# Reading an antibody interface with a colicin D immunity domain, mutation by mutation

A tryptophan on one of the target's helices was the landmark of this site, with two arginines, a phenylalanine and several acidic side chains for company. The target was a colicin D immunity protein domain-containing protein from Burkholderiaceae, and the binder was an antibody Fv. Every structure and binding verdict here came from computation, not from experiment.

Target sequence: MSSRYTKADLTILVERFASRGISAVAFERAYMATWRACRDNGQLQDAPATDQRYFDAVFCAVDNYCSDPELRDEGEFDDQMLLGEIFKINSQWGAS

Starting Fv: VH: EVQLLESGGGLVQPGGSLRLSCAASGLTSKKYFMTWVRQAPGKGLEWVSGIDVGSGDIYYADSVKGRFTISRDNSKNTLYLQMNSLRAEDTAVYYCAKSKSQYKGVEYWGQGTLVTVSS VL: DIQMTQSPSSLSASVGDRVTITCRSSQGISNHLAWYQQKPEKAPQSLIYAASKLQSGVPSRFSGSGSGTDFTLTISNLQPEDFATYYCQQSYSDSWTFGGGTKVEIK

Structure prediction before any mutation:
């Protein structure tokens, strides 16, 4: 393989989205693809348990995001709700 | 209300082919995951194949790769499973199923269609 | 593939009992676990997703718990309609796998 994704790539994506450096649509696509690559290449399984829980929490938030209001079901996130959920996850990370 | 209706099951000889259909009604979203799950007589549930309707990504169980093809006709809201090179172990009730995403499990089940592979 | 091991394979219980069914995955799957109920000659019905979240219309006597590798389905105050076979399923990997099932029978 010409490139290998690492857990640092996941962290960078979250930081870019939280700082509004990329759109929610771009974040969804990149985070999902990177998370799947890290799941498949062992990076997630080799990471400390706290890192695994963090990246999974973000993954679950992204999985609940739907960019199109015509497709969005009740309980799914729009752009602002996804950003808010990432802020919530980040604020809770250091507590336990 | 989402309703899923499978059809196309029947008796077929080993090595034969069969095409299953799943007609979906009541769908209000264009972002969801569709799958085929089978259950051999007296046995448990086995996942066969799935398609992410939004991205078009397709997935197969190892036991069916190269023999089965999942596809979808968006204009008809119909899911298909083309089954080739059928074997006795493919004998099962085949369920069509809908999930909100690949990662959330099944939300709605069809009633199933029986496929019997026997000489 | 991720192996899903259910226990027990069957159990007998009376109406009103609390029953517990366990499911163990061969690797961590976070909370990507679902539970299904199936009665004889019927299609499965969805009970729980994300390990602990009830599907719409599912009675509150059903509950799920666990994360990682060890998961539990609990039925409190067992009702006559709850005698069925229960399956767990992981949706963490690209290939879904089901547990072998647990048959809950009337005592």
């Amino acid at each position: 393989m010409s490139s290998r994704y690492t857990k640092a790539d996941l962290t960078i994506l979250v930081e870019r989205f939280a700082s509004r450096g990329i759109s929610a649509v771009a974040f969804e696509r990149a985070y999902m693809a990177t998370w799947r690559a890290c799941r498949d290449n062992g990076q997630l399984q080799d990471a400390p348990a706290t890192d695994q829980r963090y990246f999974d929490a973000v993954f679950c938030a992204v999985d609940n995001y739907c960019s199109d209001p015509e497709l969005r079901d009740e309980g799914e996130f729009d752009d602002q709700m996804l950003l808010g959920e990432i802020f919530k996850i980040n604020s809770q990370w250091g507590a336990s | 209300e989402v309703q899923l209706l499978e059809s196309g099951g029947g008796l077929v000889q080993p090595g034969g082919s069969l095409r299953l259909s799943c007609a979906a009604s009541g769908l209000t979203s264009k972002k969801y995951f569709m799958t085929w799950v089978r259950q051999a007589p007296g046995k448990g549930l086995e996942w066969v194949s799935g398609i992410d309707v939004g991205s078009g990504d397709i997935y197969y169980a190892d036991s069916v790769k190269g023999r089965f093809t999942i596809s979808r006709d968006n204009s008809k809201n119909t899911l298909y499973l083309q089954m080739n090179s059928l074997r006795a172990e493919d004998t099962a009730v085949y369920y069509c199923a809908k999930s909100k995403s690949q990662y959330k499990g099944v939300e709605y089940w069809g009633q199933g269609t029986l496929v019997t592979v026997s000489s | 593939d991720i192996q899903m091991t259910q226990s027990p394979s069957s159990l007998s219980a009376s109406v009103g009992d609390r029953v517990t069914i366990t499911c163990r995955s061969s690797q961590g799957i976070s909370n990507h676990l679902a539970w299904y109920q199936q009665k004889p000659e019927k299609a499965p019905q969805s009970l729980i997703y994300a390990a602990s979240k009830l599907q719409s219309g599912v009675p509150s006597r059903f509950s799920g718990s666990g994360s990682g590798t060890d998961f539990t389905l609990t039925i409190s105050n067992l009702q006559p309609e709850d005698f069925a076979t229960y399956y767990c399923q992981q949706s963490y990997s690209d290939s879904w796998t089901f547990g072998g099932g647990t048959k809950v029978e009337i005592k």

Numbering ran sequentially along each chain, and binder residues are marked VH or VL. In the starting model, VL Y92 lay against target W35 and R39, and VL H32 against target F59. From CDR-H3, VH Y103 hydrogen-bonded to target R36, while VH S101 and K104 engaged target D63. Each candidate was built on, and compared with, the best design so far, called the reference.

## Candidate 1: VL Y92D

Carrying VL Y92D, the binder was predicted to bind far worse than the reference. The CDR-L3 tyrosine had rested on target W35 and R39, with a backbone hydrogen bond to R39. The mutant could not be placed reliably, so there were no new contacts to read. An acid beside an arginine can look attractive, but aspartate is short, costly to desolvate and probably a poor substitute for a ring against tryptophan. The starting design remained the reference.

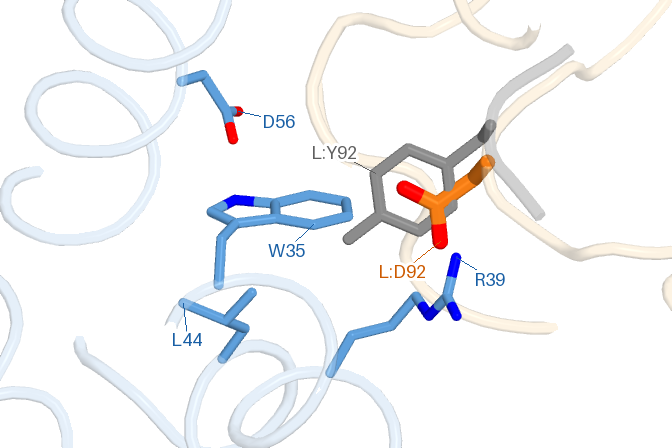
VL Y92D, with the old side chain in gray, the new one in orange, and target W35, R39, L44 and D56 in blue. Each close-up shows one of several predicted models, with close polar atoms joined by dashes; the description keeps to bonds found in a majority of the models.

## Candidate 2: VL H32F and VL S93A

The computed affinity of the VL H32F and S93A variant came out ahead of the reference. In CDR-L1, the histidine had packed only against target F59, whereas phenylalanine also reached W35 and C60. VL residue 93, in CDR-L3, merely grazed target R39 before and after. Elsewhere, VH K31 traded its contact with target C66 for a salt bridge to E28. A nonpolar ring on a nonpolar patch seemed the likelier source of the gain, though neither mutation was tested alone. Both were carried forward.

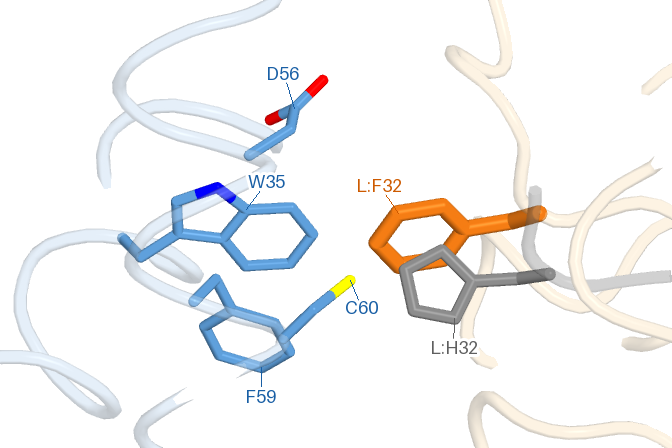
VL H32F beside target W35, D56, F59 and C60.

## Candidate 3: VL Y92H

Per the model, VL Y92H probably left recognition of the target intact. Histidine kept the packing on target W35 and R39 and the backbone hydrogen bond. It bonded to target D56, where the reference tyrosine had bonded to Q52. The VL G28 backbone picked up Q52, and VL F32 gained contact with D56. A smaller aromatic ring apparently did the same job, and the reference was kept.

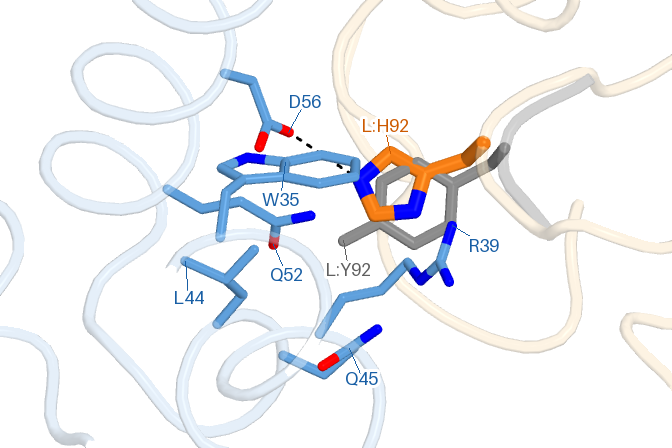
VL Y92H among target W35, R39, L44, Q45, Q52 and D56.

## Candidate 4: VH K31L and VL Y92L

The modeled complex suggested that VH K31L with VL Y92L greatly loosened binding. In CDR-H1, the lysine's salt bridge to target E28 and hydrogen bond to the Y65 backbone gave way to leucine packing on target L71. VL L92 still met target W35 and R39 and kept the backbone bond, but could not hydrogen-bond to Q52. Lost polar contacts or the missing flat ring could each have contributed. The pair was dropped.

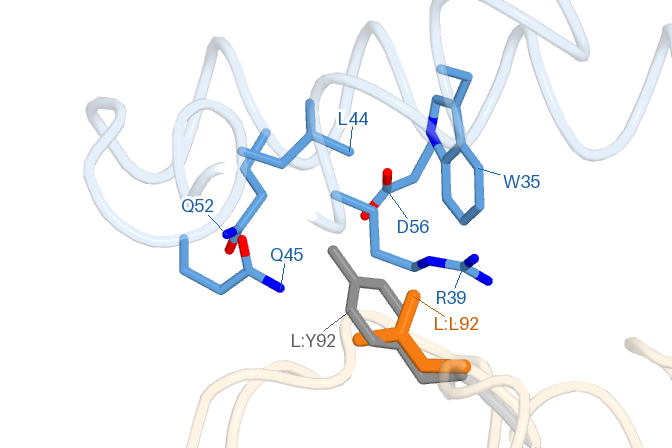
VL Y92L with target W35, R39 and Q52 nearby.

## Candidate 5: VH Y103E

Predicted affinity for the VH Y103E variant went down. The tyrosine had hydrogen-bonded to target R36 and leaned on F59. Glutamate formed salt bridges with target R36 and R39 and touched W35 and F59, but also brought its charge near D63. VH D52 gained a bridge to R36. Meanwhile, VH K104 lost its bridge to D63, and both VL D94's bridge and VL Y92's packing with R39 disappeared. The new ion pairs seemed to come at the expense of existing contacts, and the tyrosine stayed.

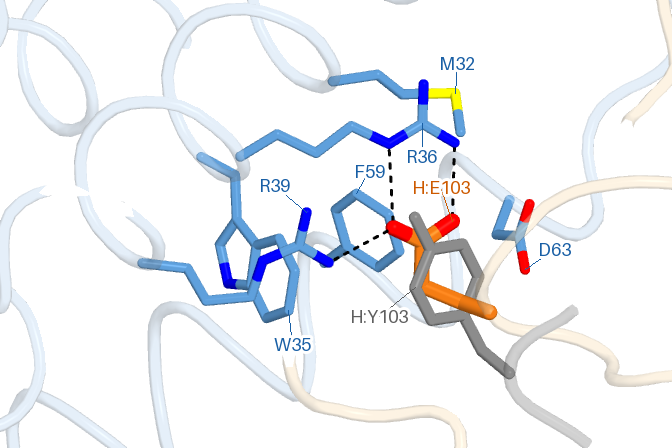
VH Y103E among target W35, R36, R39, F59 and D63.

## Candidate 6: VH S29D and VH Y103L

With VH S29D and Y103L, the binder was expected to bind far worse than the reference. In CDR-H1, a serine that had rested against target D73 became an acid next to that acid. VH L103 packed on target F59 and D63 but offered R36 no hydrogen bond, and the VH K104 salt bridge to D63 vanished again. Repulsion and lost polar contacts were both plausible costs. Neither mutation was kept.

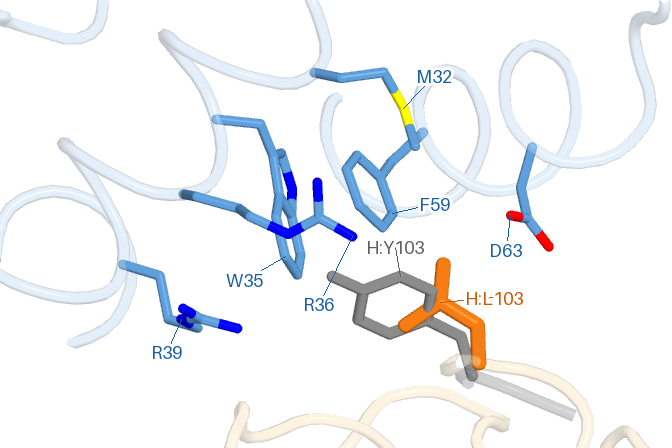
VH Y103L beside target R36, F59 and D63.

## Candidate 7: VH T28Y and VH Y103R

Set against the reference, the VH T28Y and Y103R variant came out behind in modeled affinity. VH residue 28 stayed at the fringe, brushing target L71 instead of D73. VH R103 contacted target F59 and D63, but replaced the hydrogen bond to R36 with a positive charge near R36 and R39, a likely penalty. VH K104 lost its bridge to D63. New bridges from VH K100 to target D73 and VL D94 to R36 evidently did not compensate, and the reference stood.

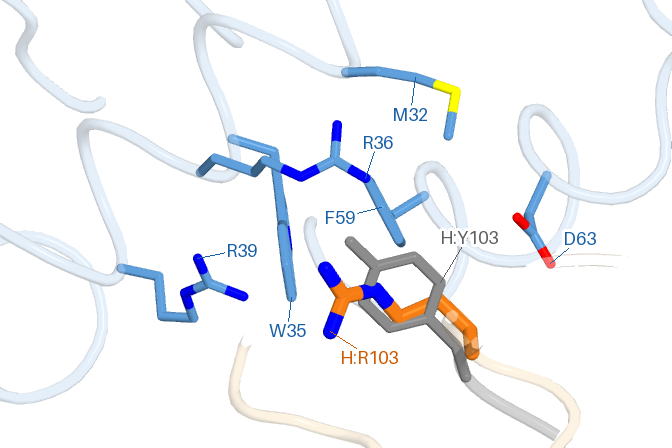
VH Y103R near target R36, R39, F59 and D63.

## Candidate 8: VH Y103P

According to the model, VH Y103P probably impaired recognition of the target. Proline sat against target F59, C60 and D63, but the bond to R36 was gone, as was the VH K104 bridge to D63. VH K100 gained bridges to target D73 and E76. Besides removing the phenol, proline restricts the backbone and may have reshaped CDR-H3. It was not adopted.

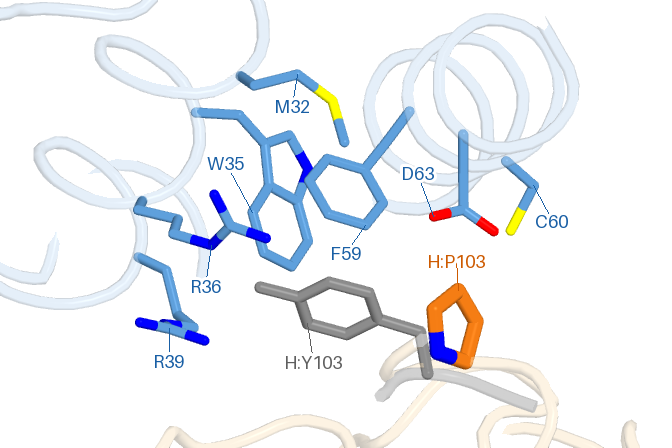
VH Y103P with target R36, F59, C60 and D63.

## Candidate 9: VH S101L and VL F32Y

Modeling suggested that VH S101L with VL F32Y loosened binding sharply. The serine had hydrogen-bonded to target D63, and the phenylalanine had covered W35, F59 and C60. No dependable binding geometry emerged for the mutant, so contacts could not explain the result. Leucine cannot make the serine's side-chain bond, and an added hydroxyl might fit the nonpolar patch badly, but both ideas remained inferences. The pair was discarded.

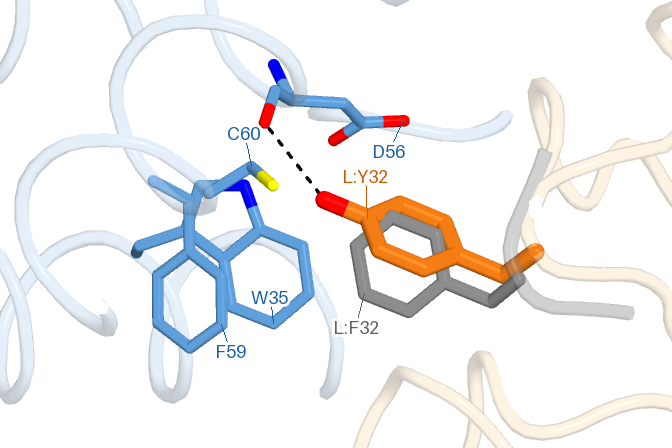
VL F32Y next to target W35, D56, F59 and C60.

## Candidate 10: VH F33Y and VH K104R

Predicted affinity for the VH F33Y and K104R variant stayed about the same. VH residue 33, in CDR-H1, made no consistent target contact with either ring. VH R104 gave up the lysine's salt bridge and only skimmed target D63 and N64. Unless the other mutation compensated, that bridge was dispensable, so its loss alone probably did not explain the results at VH 103. The reference was unchanged.

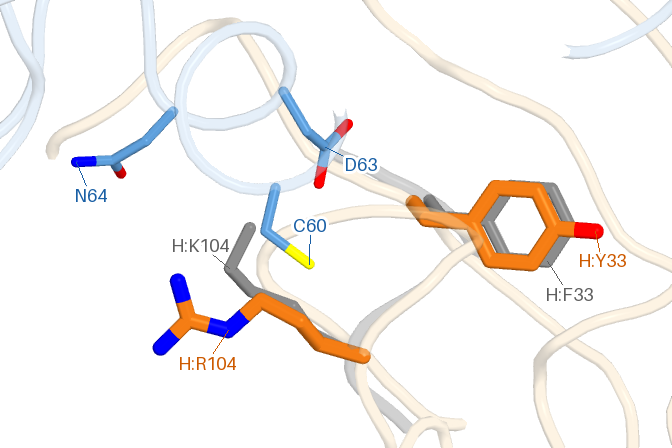
VH K104R and VH F33Y, shown with target C60, D63 and N64.

## Candidate 11: VH S29D and VL Y92I

Carrying VH S29D and VL Y92I, the binder was predicted to bind worse than the reference. VH D29 again put a negative charge near target D73, where serine had packed. VL I92 retained contact with target W35 and the backbone bond to R39, but lost the packing on R39 and the bond to Q52. A branched side chain may cover an arginine less well than a ring does, although the repulsion could also have been responsible. Both mutations were left behind.

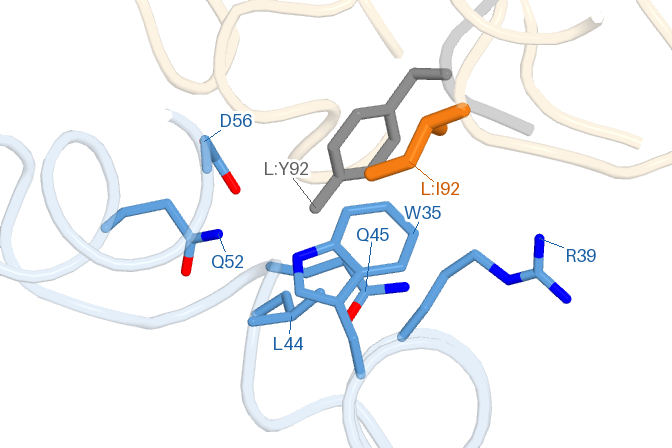
VL Y92I alongside target W35, R39 and Q52.

## Candidate 12: VH S101Y and VL Y92S

The computed affinity of the VH S101Y and VL Y92S variant fell far behind the reference. The model found no trustworthy arrangement of the complex. One mutation put a bulky ring where a small hydroxyl had bonded to target D63, and the other removed the ring that had met W35, R39 and Q52. Crowding, lost packing or both could have been at work. The reference held.

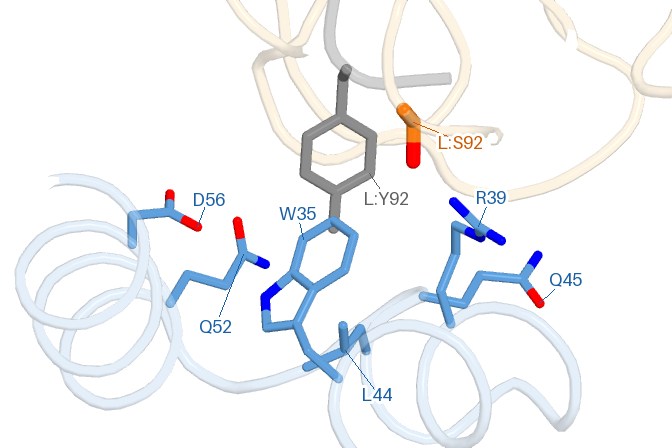
VL Y92S with target W35, R39, L44, Q45, Q52 and D56.

## Candidate 13: VL N31P

Per the model, VL N31P probably enhanced recognition of the target. The CDR-L1 asparagine had hardly reached target C60, whereas proline packed against both D56 and C60. VL F32 gained contact with D56, the VL G28 backbone bonded to target Q52, and VH K104 added a bond to the target D63 backbone. Proline may have both supplied a compact nonpolar surface and steadied the loop. This gain belonged to a single mutation, which joined the reference.

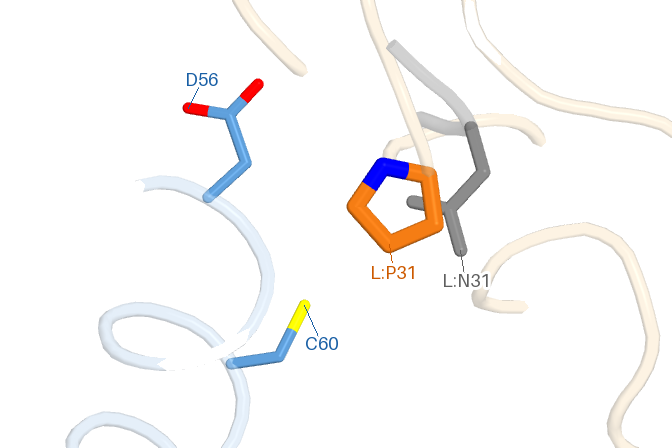
VL N31P beside target D56 and C60.

## Candidate 14: VH S101T and VL Y92W

The modeled complex suggested that VH S101T with VL Y92W tightened binding. Threonine preserved the hydrogen bond to target D63 and added packing against it. Tryptophan kept the contacts with target W35 and R39, extended to L44 and Q45, and hydrogen-bonded to D56 in place of Q52. VH K31 lost its bridge to target E28, and VL F32 its contact with W35. Each mutation enlarged a side chain while conserving its character, which plausibly helped, but their shares could not be separated. Both entered the reference.

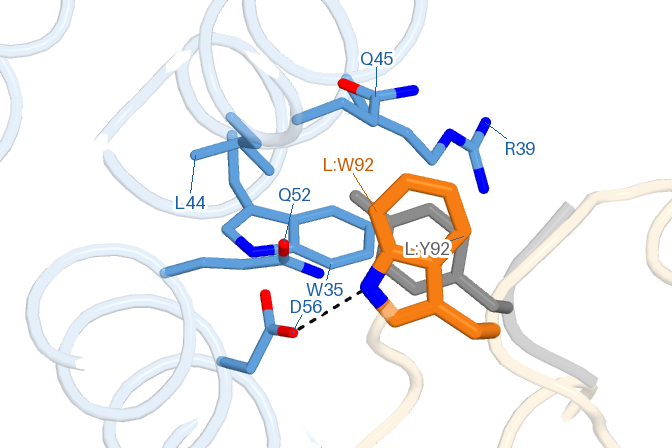
VL Y92W among target W35, R39, L44, Q45, Q52 and D56.

## Candidate 15: VH T101R and VH Y103F

Predicted affinity for the VH T101R and Y103F variant dropped. Arginine still packed on target D63 and formed a salt bridge with E76, but lost the threonine's hydrogen bond. Phenylalanine lay against target W35, R36 and F59, no longer packing on D63 and with no hydroxyl for R36. VH Q102 and VL D94 engaged R36 instead, while VH K104 lost its salt bridge and backbone bond to D63. A weaker hold on D63 or the missing hydroxyl may have been the cost. Neither mutation was retained.

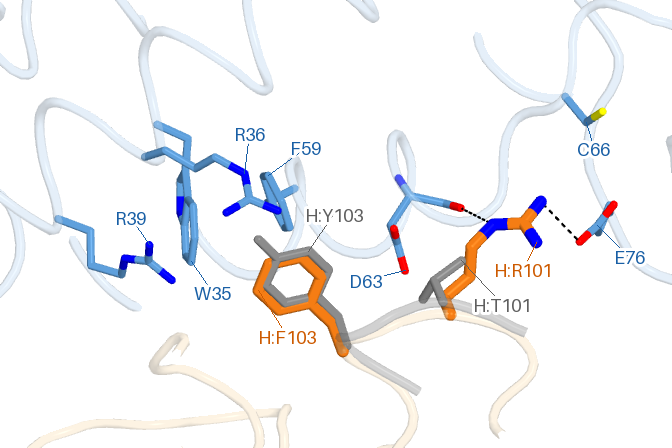
VH Y103F and VH T101R with target W35, R36, F59, D63 and E76.

## The resulting design

The best design was candidate 14, carrying VH S101T and VL N31P, H32F, Y92W and S93A. It was predicted to bind far better than the starting Fv, with a confidently modeled interface.

Final Fv: VH: EVQLLESGGGLVQPGGSLRLSCAASGLTSKKYFMTWVRQAPGKGLEWVSGIDVGSGDIYYADSVKGRFTISRDNSKNTLYLQMNSLRAEDTAVYYCAKSKTQYKGVEYWGQGTLVTVSS VL: DIQMTQSPSSLSASVGDRVTITCRSSQGISPFLAWYQQKPEKAPQSLIYAASKLQSGVPSRFSGSGSGTDFTLTISNLQPEDFATYYCQQSWADSWTFGGGTKVEIK

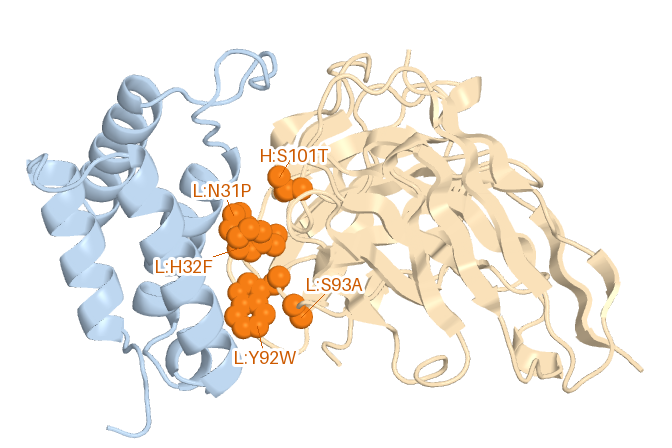
The whole final complex, with the target in pale blue, the binder in pale orange and side chains that differ from the start as orange spheres.

## What the predictions favored

On VL, the predictions favored an aromatic ring at position 92, against target W35 and R39. Histidine matched tyrosine, and tryptophan, introduced alongside VH S101T, reached on to L44 and Q45. Aspartate fared very badly there, while leucine, isoleucine and serine appeared only in losing pairs. The target surface around D56, F59 and C60 suited proline at VL 31 and, most likely, phenylalanine at VL 32.

On VH, they favored tyrosine at 103, with its ring on target F59 and its hydrogen bond to R36. Every candidate that replaced it did worse. Position 101 appeared to want a small hydroxyl side chain for target D63, although larger residues were tested only in pairs. VH K104 also held D63, but seemed more forgiving.

The models argued against stripping the ring from VL 92 or VH 103 and, more tentatively, against placing like charges together, such as an acid at VH 29 near target D73 or an arginine at VH 103 near R36 and R39. Extra salt bridges did not rescue candidates that disturbed the central contacts. Predicted binding improved when packing was extended around contacts the binder already had.